A phenylalanine on a helix of the target, with isoleucine and leucine side chains nearby and charged residues around them, gave this site its character. The target was a DUF3562 domain-containing protein from Syntrophus, possibly a single domain of it, and the binder was a 124-residue nanobody. All structures here were modeled, and the effects on binding are estimates that no experiment has checked.

Target sequence: MEPLKLGEETERKKHQQSIEDLCRLLEMPMEKISAAYAQELEMMRHTAKIKEFLPILVSRKVKSFLRRP

Starting nanobody: QVQLVESGGGLVQAGDSLTLSCAASGRTFSILVNGWFRQHPGKEREFVASIIVSDGSTYYADSVKGRFTISRDDVKNMVYLQMNSLKPEDTAVYYCAAISADGDNPGSDGFDYWGQGTQVTVSS

Residues are numbered sequentially along each chain, without an antibody numbering scheme. The phenylalanine, target F53, lay against binder V33, S50, I99 and F111. It formed a nonpolar patch with target I56 and L57 and the loop residue I50, flanked by K49, E52, R60 and K61. Each candidate was made from, and compared with, the best design so far, called the parent sequence.

The first candidate, S108P, changed a CDR3 serine that had no steady contact with the target. Predicted affinity was essentially unchanged, and the substitution was not kept. The proline made no steady contact either, although binder V33 now reached target I56. The loop apparently accepted a more rigid residue without profiting from it.

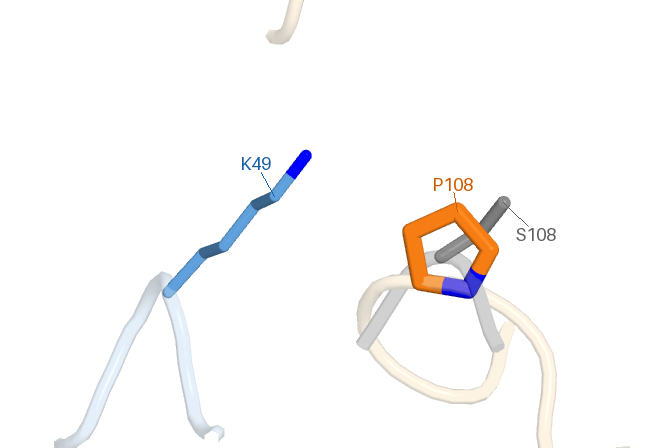
The S108P substitution is shown near target K49, with the old side chain gray, the new one orange and target residues blue. Dashes in these pictures mark polar contacts in a single prediction; some don't hold up in repeat predictions, and the text doesn't count them.

S100A removed the hydroxyl from a CDR3 residue whose backbone was hydrogen-bonded to target R60. The calculation was indifferent, and the parent sequence stayed. Alanine preserved the bond, as might be expected of an interaction that needs only the main chain.

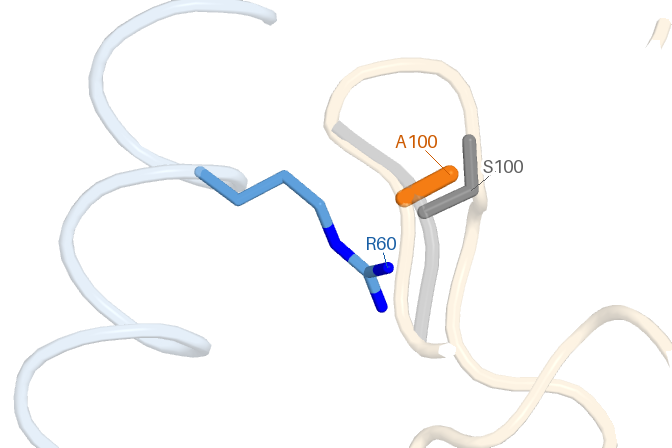
Binder S100A is shown with target R60.

L32I+Y59N+G103L touched every CDR. Binder L32 had rested on target I56, Y59 on target E52, and the backbone of G103 had bonded to target R60. By the model, this candidate was far less likely to bind, and it was discarded. No reliable pose emerged, so the cause could not be located. Branching near the backbone at 32, loss of the aromatic ring at 59 and loss of glycine's freedom at 103 were all plausible.

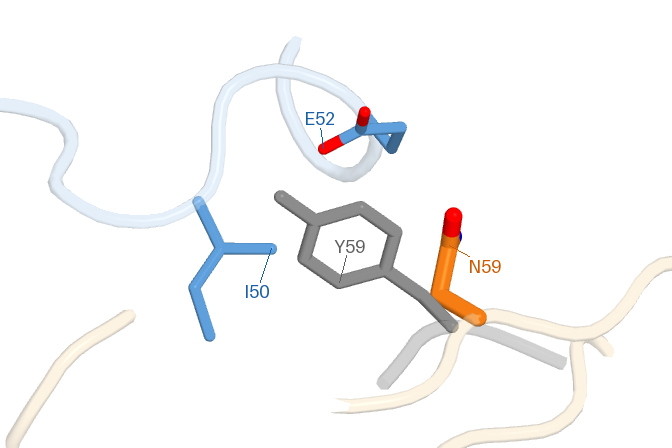
Binder Y59N is shown with target I50 and E52.

In F111M, a CDR3 ring that lay against target F53 gave way to a flexible nonpolar chain. The substitution was predicted to strengthen binding, and the candidate became the parent sequence. Methionine kept the contact with F53 while its surroundings shifted. Binder V33 reached target I56, framework F37 met target I50, and S108 formed a main-chain hydrogen bond with target K49. Binder D109 meanwhile lost its bonds to the backbone of target K49 and I50 and its packing against K49. Methionine's pliability may have let the nonpolar surfaces settle together more closely.

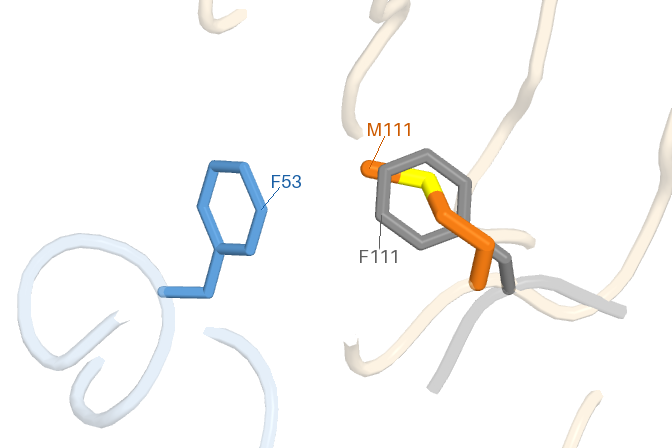
Binder F111M is shown with target F53.

S100A+D109T combined a change at the serine whose backbone held target R60 with one at the aspartate that now only grazed target I50 and F53. Predicted affinity stayed about level, and neither was adopted. A100 retained the backbone bond, and T109 was as peripheral as the aspartate, suggesting that the carboxylate contributed little in this parent sequence.

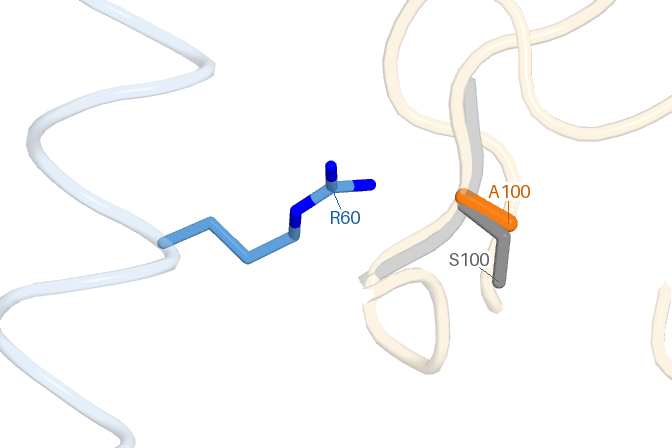
The S100A substitution of this pair is shown with target R60.

L32V+P106K shortened the CDR1 leucine that rested on target I56 and replaced a CDR3 proline lying at the edge of target L57 and R60. The calculation strongly disfavored the pair, which was dropped. Valine hardly reached I56, and lysine found no steady partner. Lost nonpolar contact, a looser loop or a positive charge near target R60 could each have contributed.

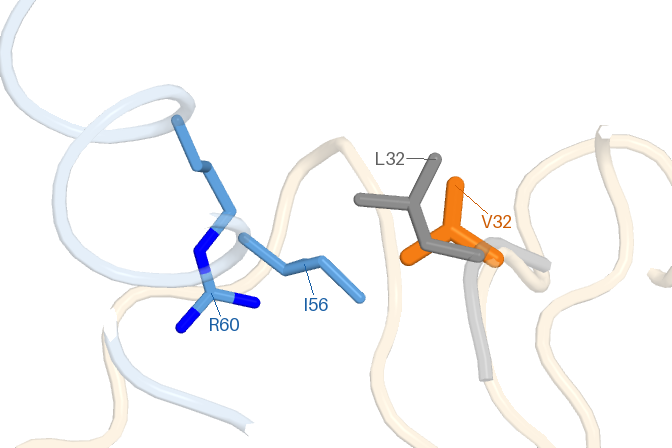
Binder L32V is shown with target I56 and R60.

S54K+S108P+D109I came next. S54 in CDR2 had no steady contact, S108 lay against target K49 and shared a main-chain bond with it, and D109 brushed target I50 and F53. Predicted affinity was higher, and all three substitutions entered the parent sequence. K54 formed a salt bridge with target D21, P108 kept the serine's interactions, and I109 remained marginal. The new charge pair was the most visible explanation, but it was never tested alone, and proline may also have steadied a loop now bonded to K49.

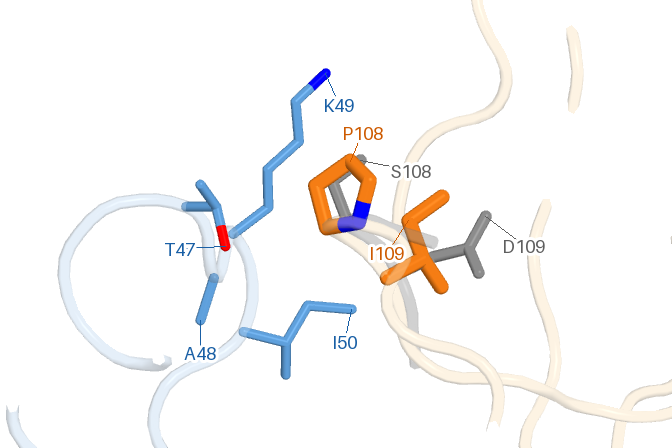
Binder S108P and D109I are shown with target T47, A48, K49 and I50.

L32R+S50Y+G103D altered the binder's contacts with target I56, F53 and R60, respectively. It was predicted to weaken binding severely and was set aside. The model could not place the nanobody with confidence. Arginine would put a charge against a nonpolar surface, tyrosine might crowd F53, and aspartate would restrict the backbone at 103, but their effects could not be separated.

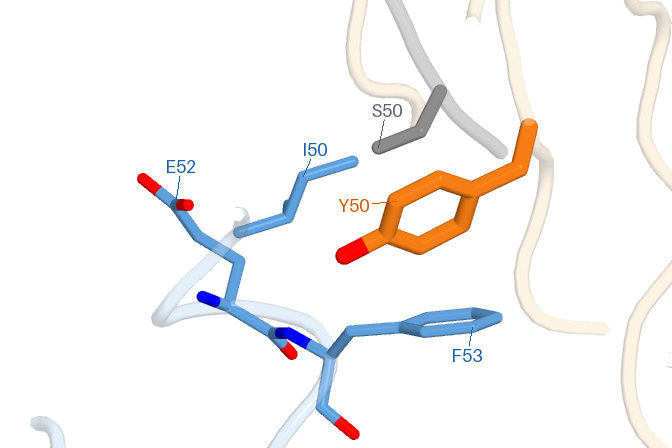
Binder S50Y is shown with target I50, E52 and F53.

T58L+D104T replaced a CDR2 threonine with no steady contact and a CDR3 aspartate that formed a salt bridge with target K61. The calculation favored this candidate, making it the new parent sequence. L58 stayed off the target, and T104 gave up the bridge and only skimmed target R60. Elsewhere, binder I52 settled against target I56 and P106 against target L57. An exposed salt bridge is often worth little, and closer nonpolar packing may have outweighed it, though neither substitution could be credited individually.

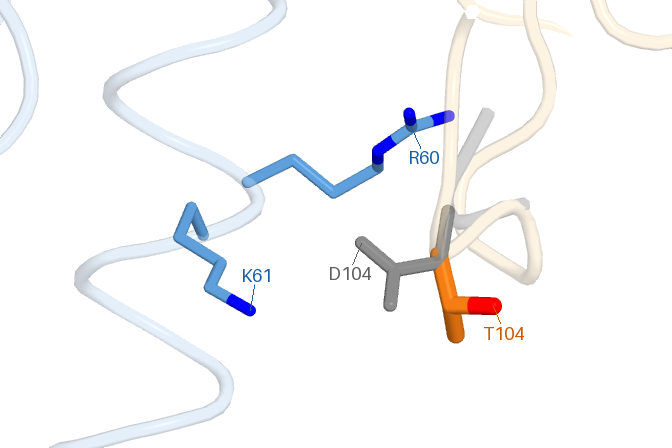
Binder D104T is shown with target R60 and K61.

In S50I+S57Q, both changes fell in CDR2, where S50 touched target F53 and S57 hydrogen-bonded to target K14. Predicted affinity was much lower, and the parent sequence was retained. The new residues kept those contacts, and binder Y59 gained a bond to K14. However, framework F47 came away from target I50 and F53, and binder D55 lost its salt bridge with K14. A bulkier residue at binder position 50 may have wedged the surfaces apart.

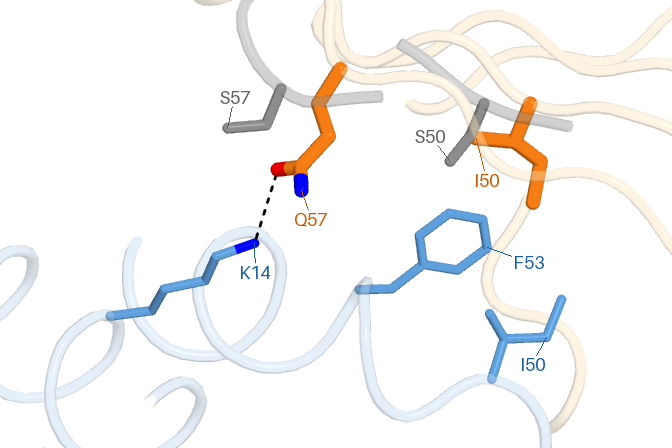
Binder S50I and S57Q are shown with target K14, I50 and F53.

Y59L+D112A removed the ring lying on target E52 and the CDR3 carboxylate paired with target R60. The model judged the candidate much less likely to bind, and it went no further. Without a dependable pose, the two losses could not be weighed. Unlike the bridge to K61, the one to R60 may have been needed, but the tyrosine could equally have accounted for the result.

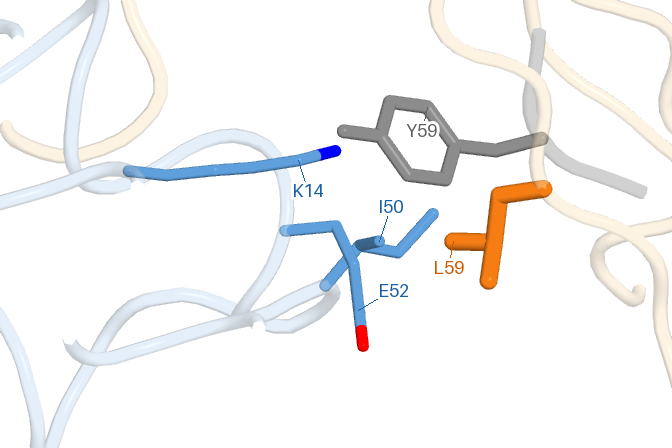
Binder Y59L is shown with target K14, I50 and E52.

G103Q added a side chain to the glycine whose backbone bonded to target R60. It was disfavored by the calculation and was not kept. That bond survived, and binder N105 gained one to target K61, but P108 lost its packing and main-chain bond with target K49. Glycine probably permitted a CDR3 shape that engaged R60 and K49 together, which would also fit the poor predictions for candidates with leucine or aspartate here.

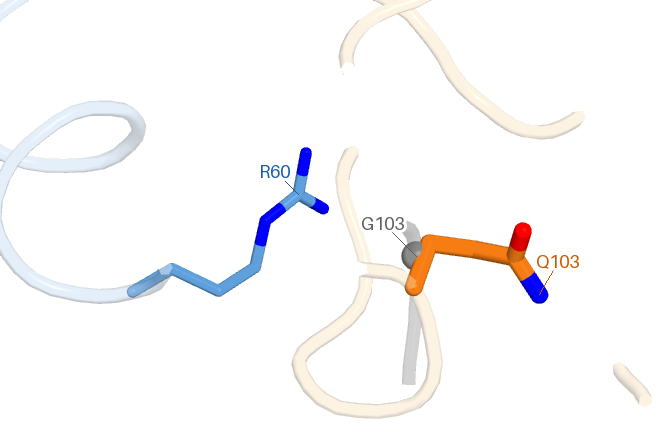
Binder G103Q is shown with target R60.

P108F exchanged the proline that lay against target K49, and bonded to its backbone, for a large aromatic residue. Binding was predicted to weaken, so proline stayed. Phenylalanine held the main-chain bond but not the packing. Binder P106 also left target L57, while N105 gained a backbone bond to target R60. Since serine and proline had both been accommodated, the ring's bulk may have displaced the loop.

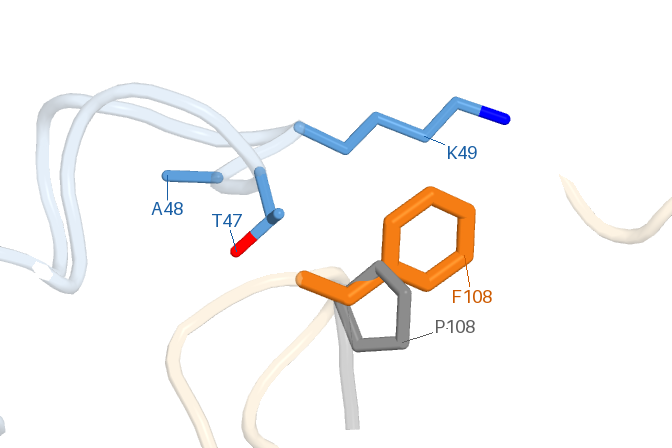
Binder P108F is shown with target T47, A48 and K49.

D55E+Y59E+I99V changed the aspartate paired with target K14, the tyrosine on target E52 and the CDR3 isoleucine against target F53 and L57. Predicted affinity fell sharply, and the candidate was rejected. E55 scarcely met K14, E59 put a negative charge beside E52, and V99 only brushed target I56, L57 and R60. Binder S57 also lost its bond to K14, and P106 its contact with L57. Charge repulsion, a broken salt bridge and thinner packing were all credible causes.

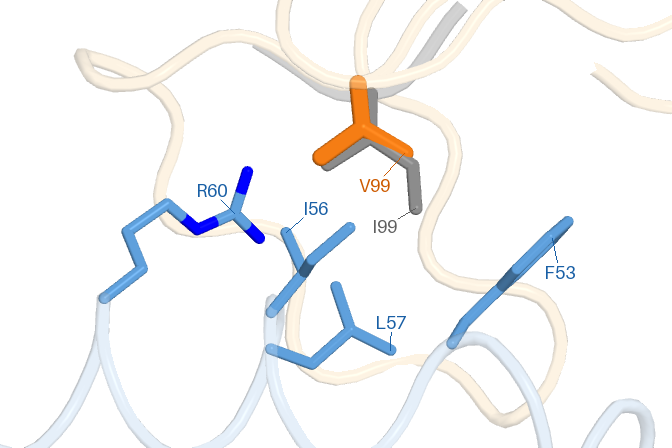
Binder I99V is shown with target F53, I56, L57 and R60.

S57Q alone lengthened the residue that hydrogen-bonded to target K14. The calculation found little difference, and the parent sequence stood. Glutamine made only a glancing contact with K14, so the serine's bond seemed dispensable. This also pointed to S50I as the likelier source of the earlier loss with S50I+S57Q.

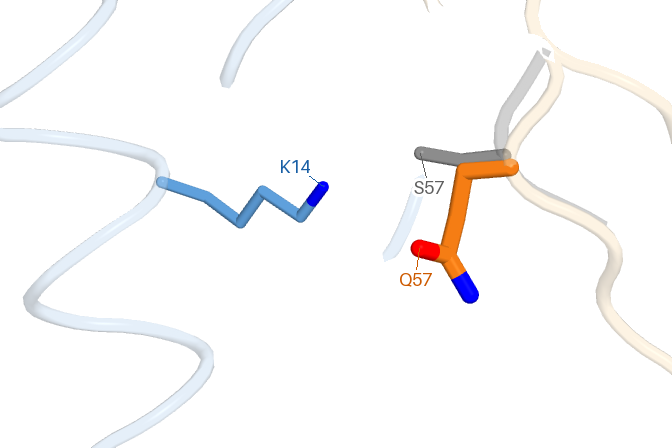
Binder S57Q is shown with target K14.

S50I+I99D changed two binder residues that touched target F53, with I99 also covering target L57. The pair was heavily disfavored by the calculation and was not adopted. No credible pose was found. S50I was already suspect, and burying an aspartate against nonpolar side chains would be expected to cost more still, though its share was unknown.

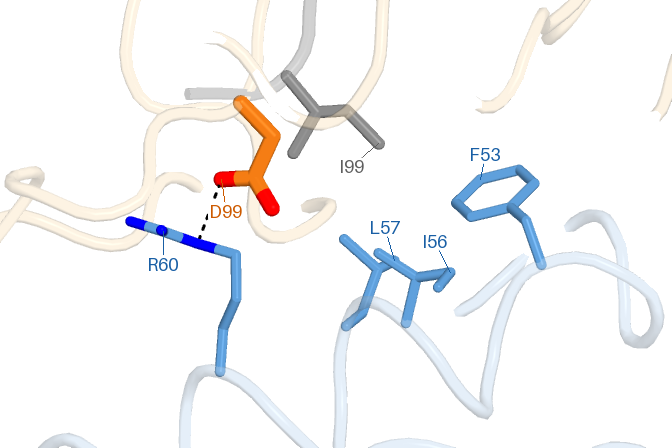
Binder I99D is shown with target F53, I56, L57 and R60.

The best design overall carried S54K+T58L+D104T+S108P+D109I+F111M. Its modeled interface was confident, and it was predicted to be far more likely to bind than the starting nanobody.

Final nanobody: QVQLVESGGGLVQAGDSLTLSCAASGRTFSILVNGWFRQHPGKEREFVASIIVKDGSLYYADSVKGRFTISRDDVKNMVYLQMNSLKPEDTAVYYCAAISADGTNPGPIGMDYWGQGTQVTVSS

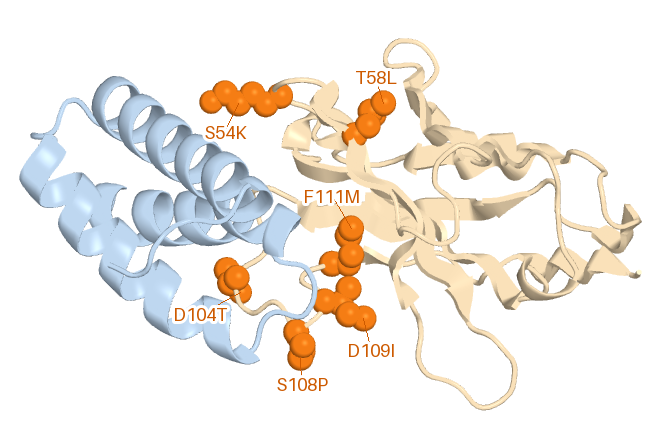
The final complex is shown with the target pale blue, the binder pale orange and the side chains that differ from the start as orange spheres.

The predictions favored a closely fitted nonpolar cover over target I50, F53, I56 and L57. Binder L32, V33, F37, F47, I52, I99 and P106 supplied it, along with a small serine at 50 and a flexible methionine at 111, the only substitution favored on its own. Around this core, the preferred design paired binder K54 with target D21, D55 with K14, E44 with K49 and D112 with R60, and laid the ring of Y59 on target E52. Its CDR3 bonded through the backbone to target R60 and K49, with glycine favored at 103 and a compact residue at 108. The side chains at binder 57, 100 and 109 tolerated the changes tried, and the bridge to target K61 was expendable.

The calculations argued against a glutamine at binder 103 or a phenylalanine at 108. On the weaker evidence of combined substitutions, they also argued against bulk at 50, shorter or charged residues at 32 and 99, and replacing Y59, particularly with an acid facing target E52.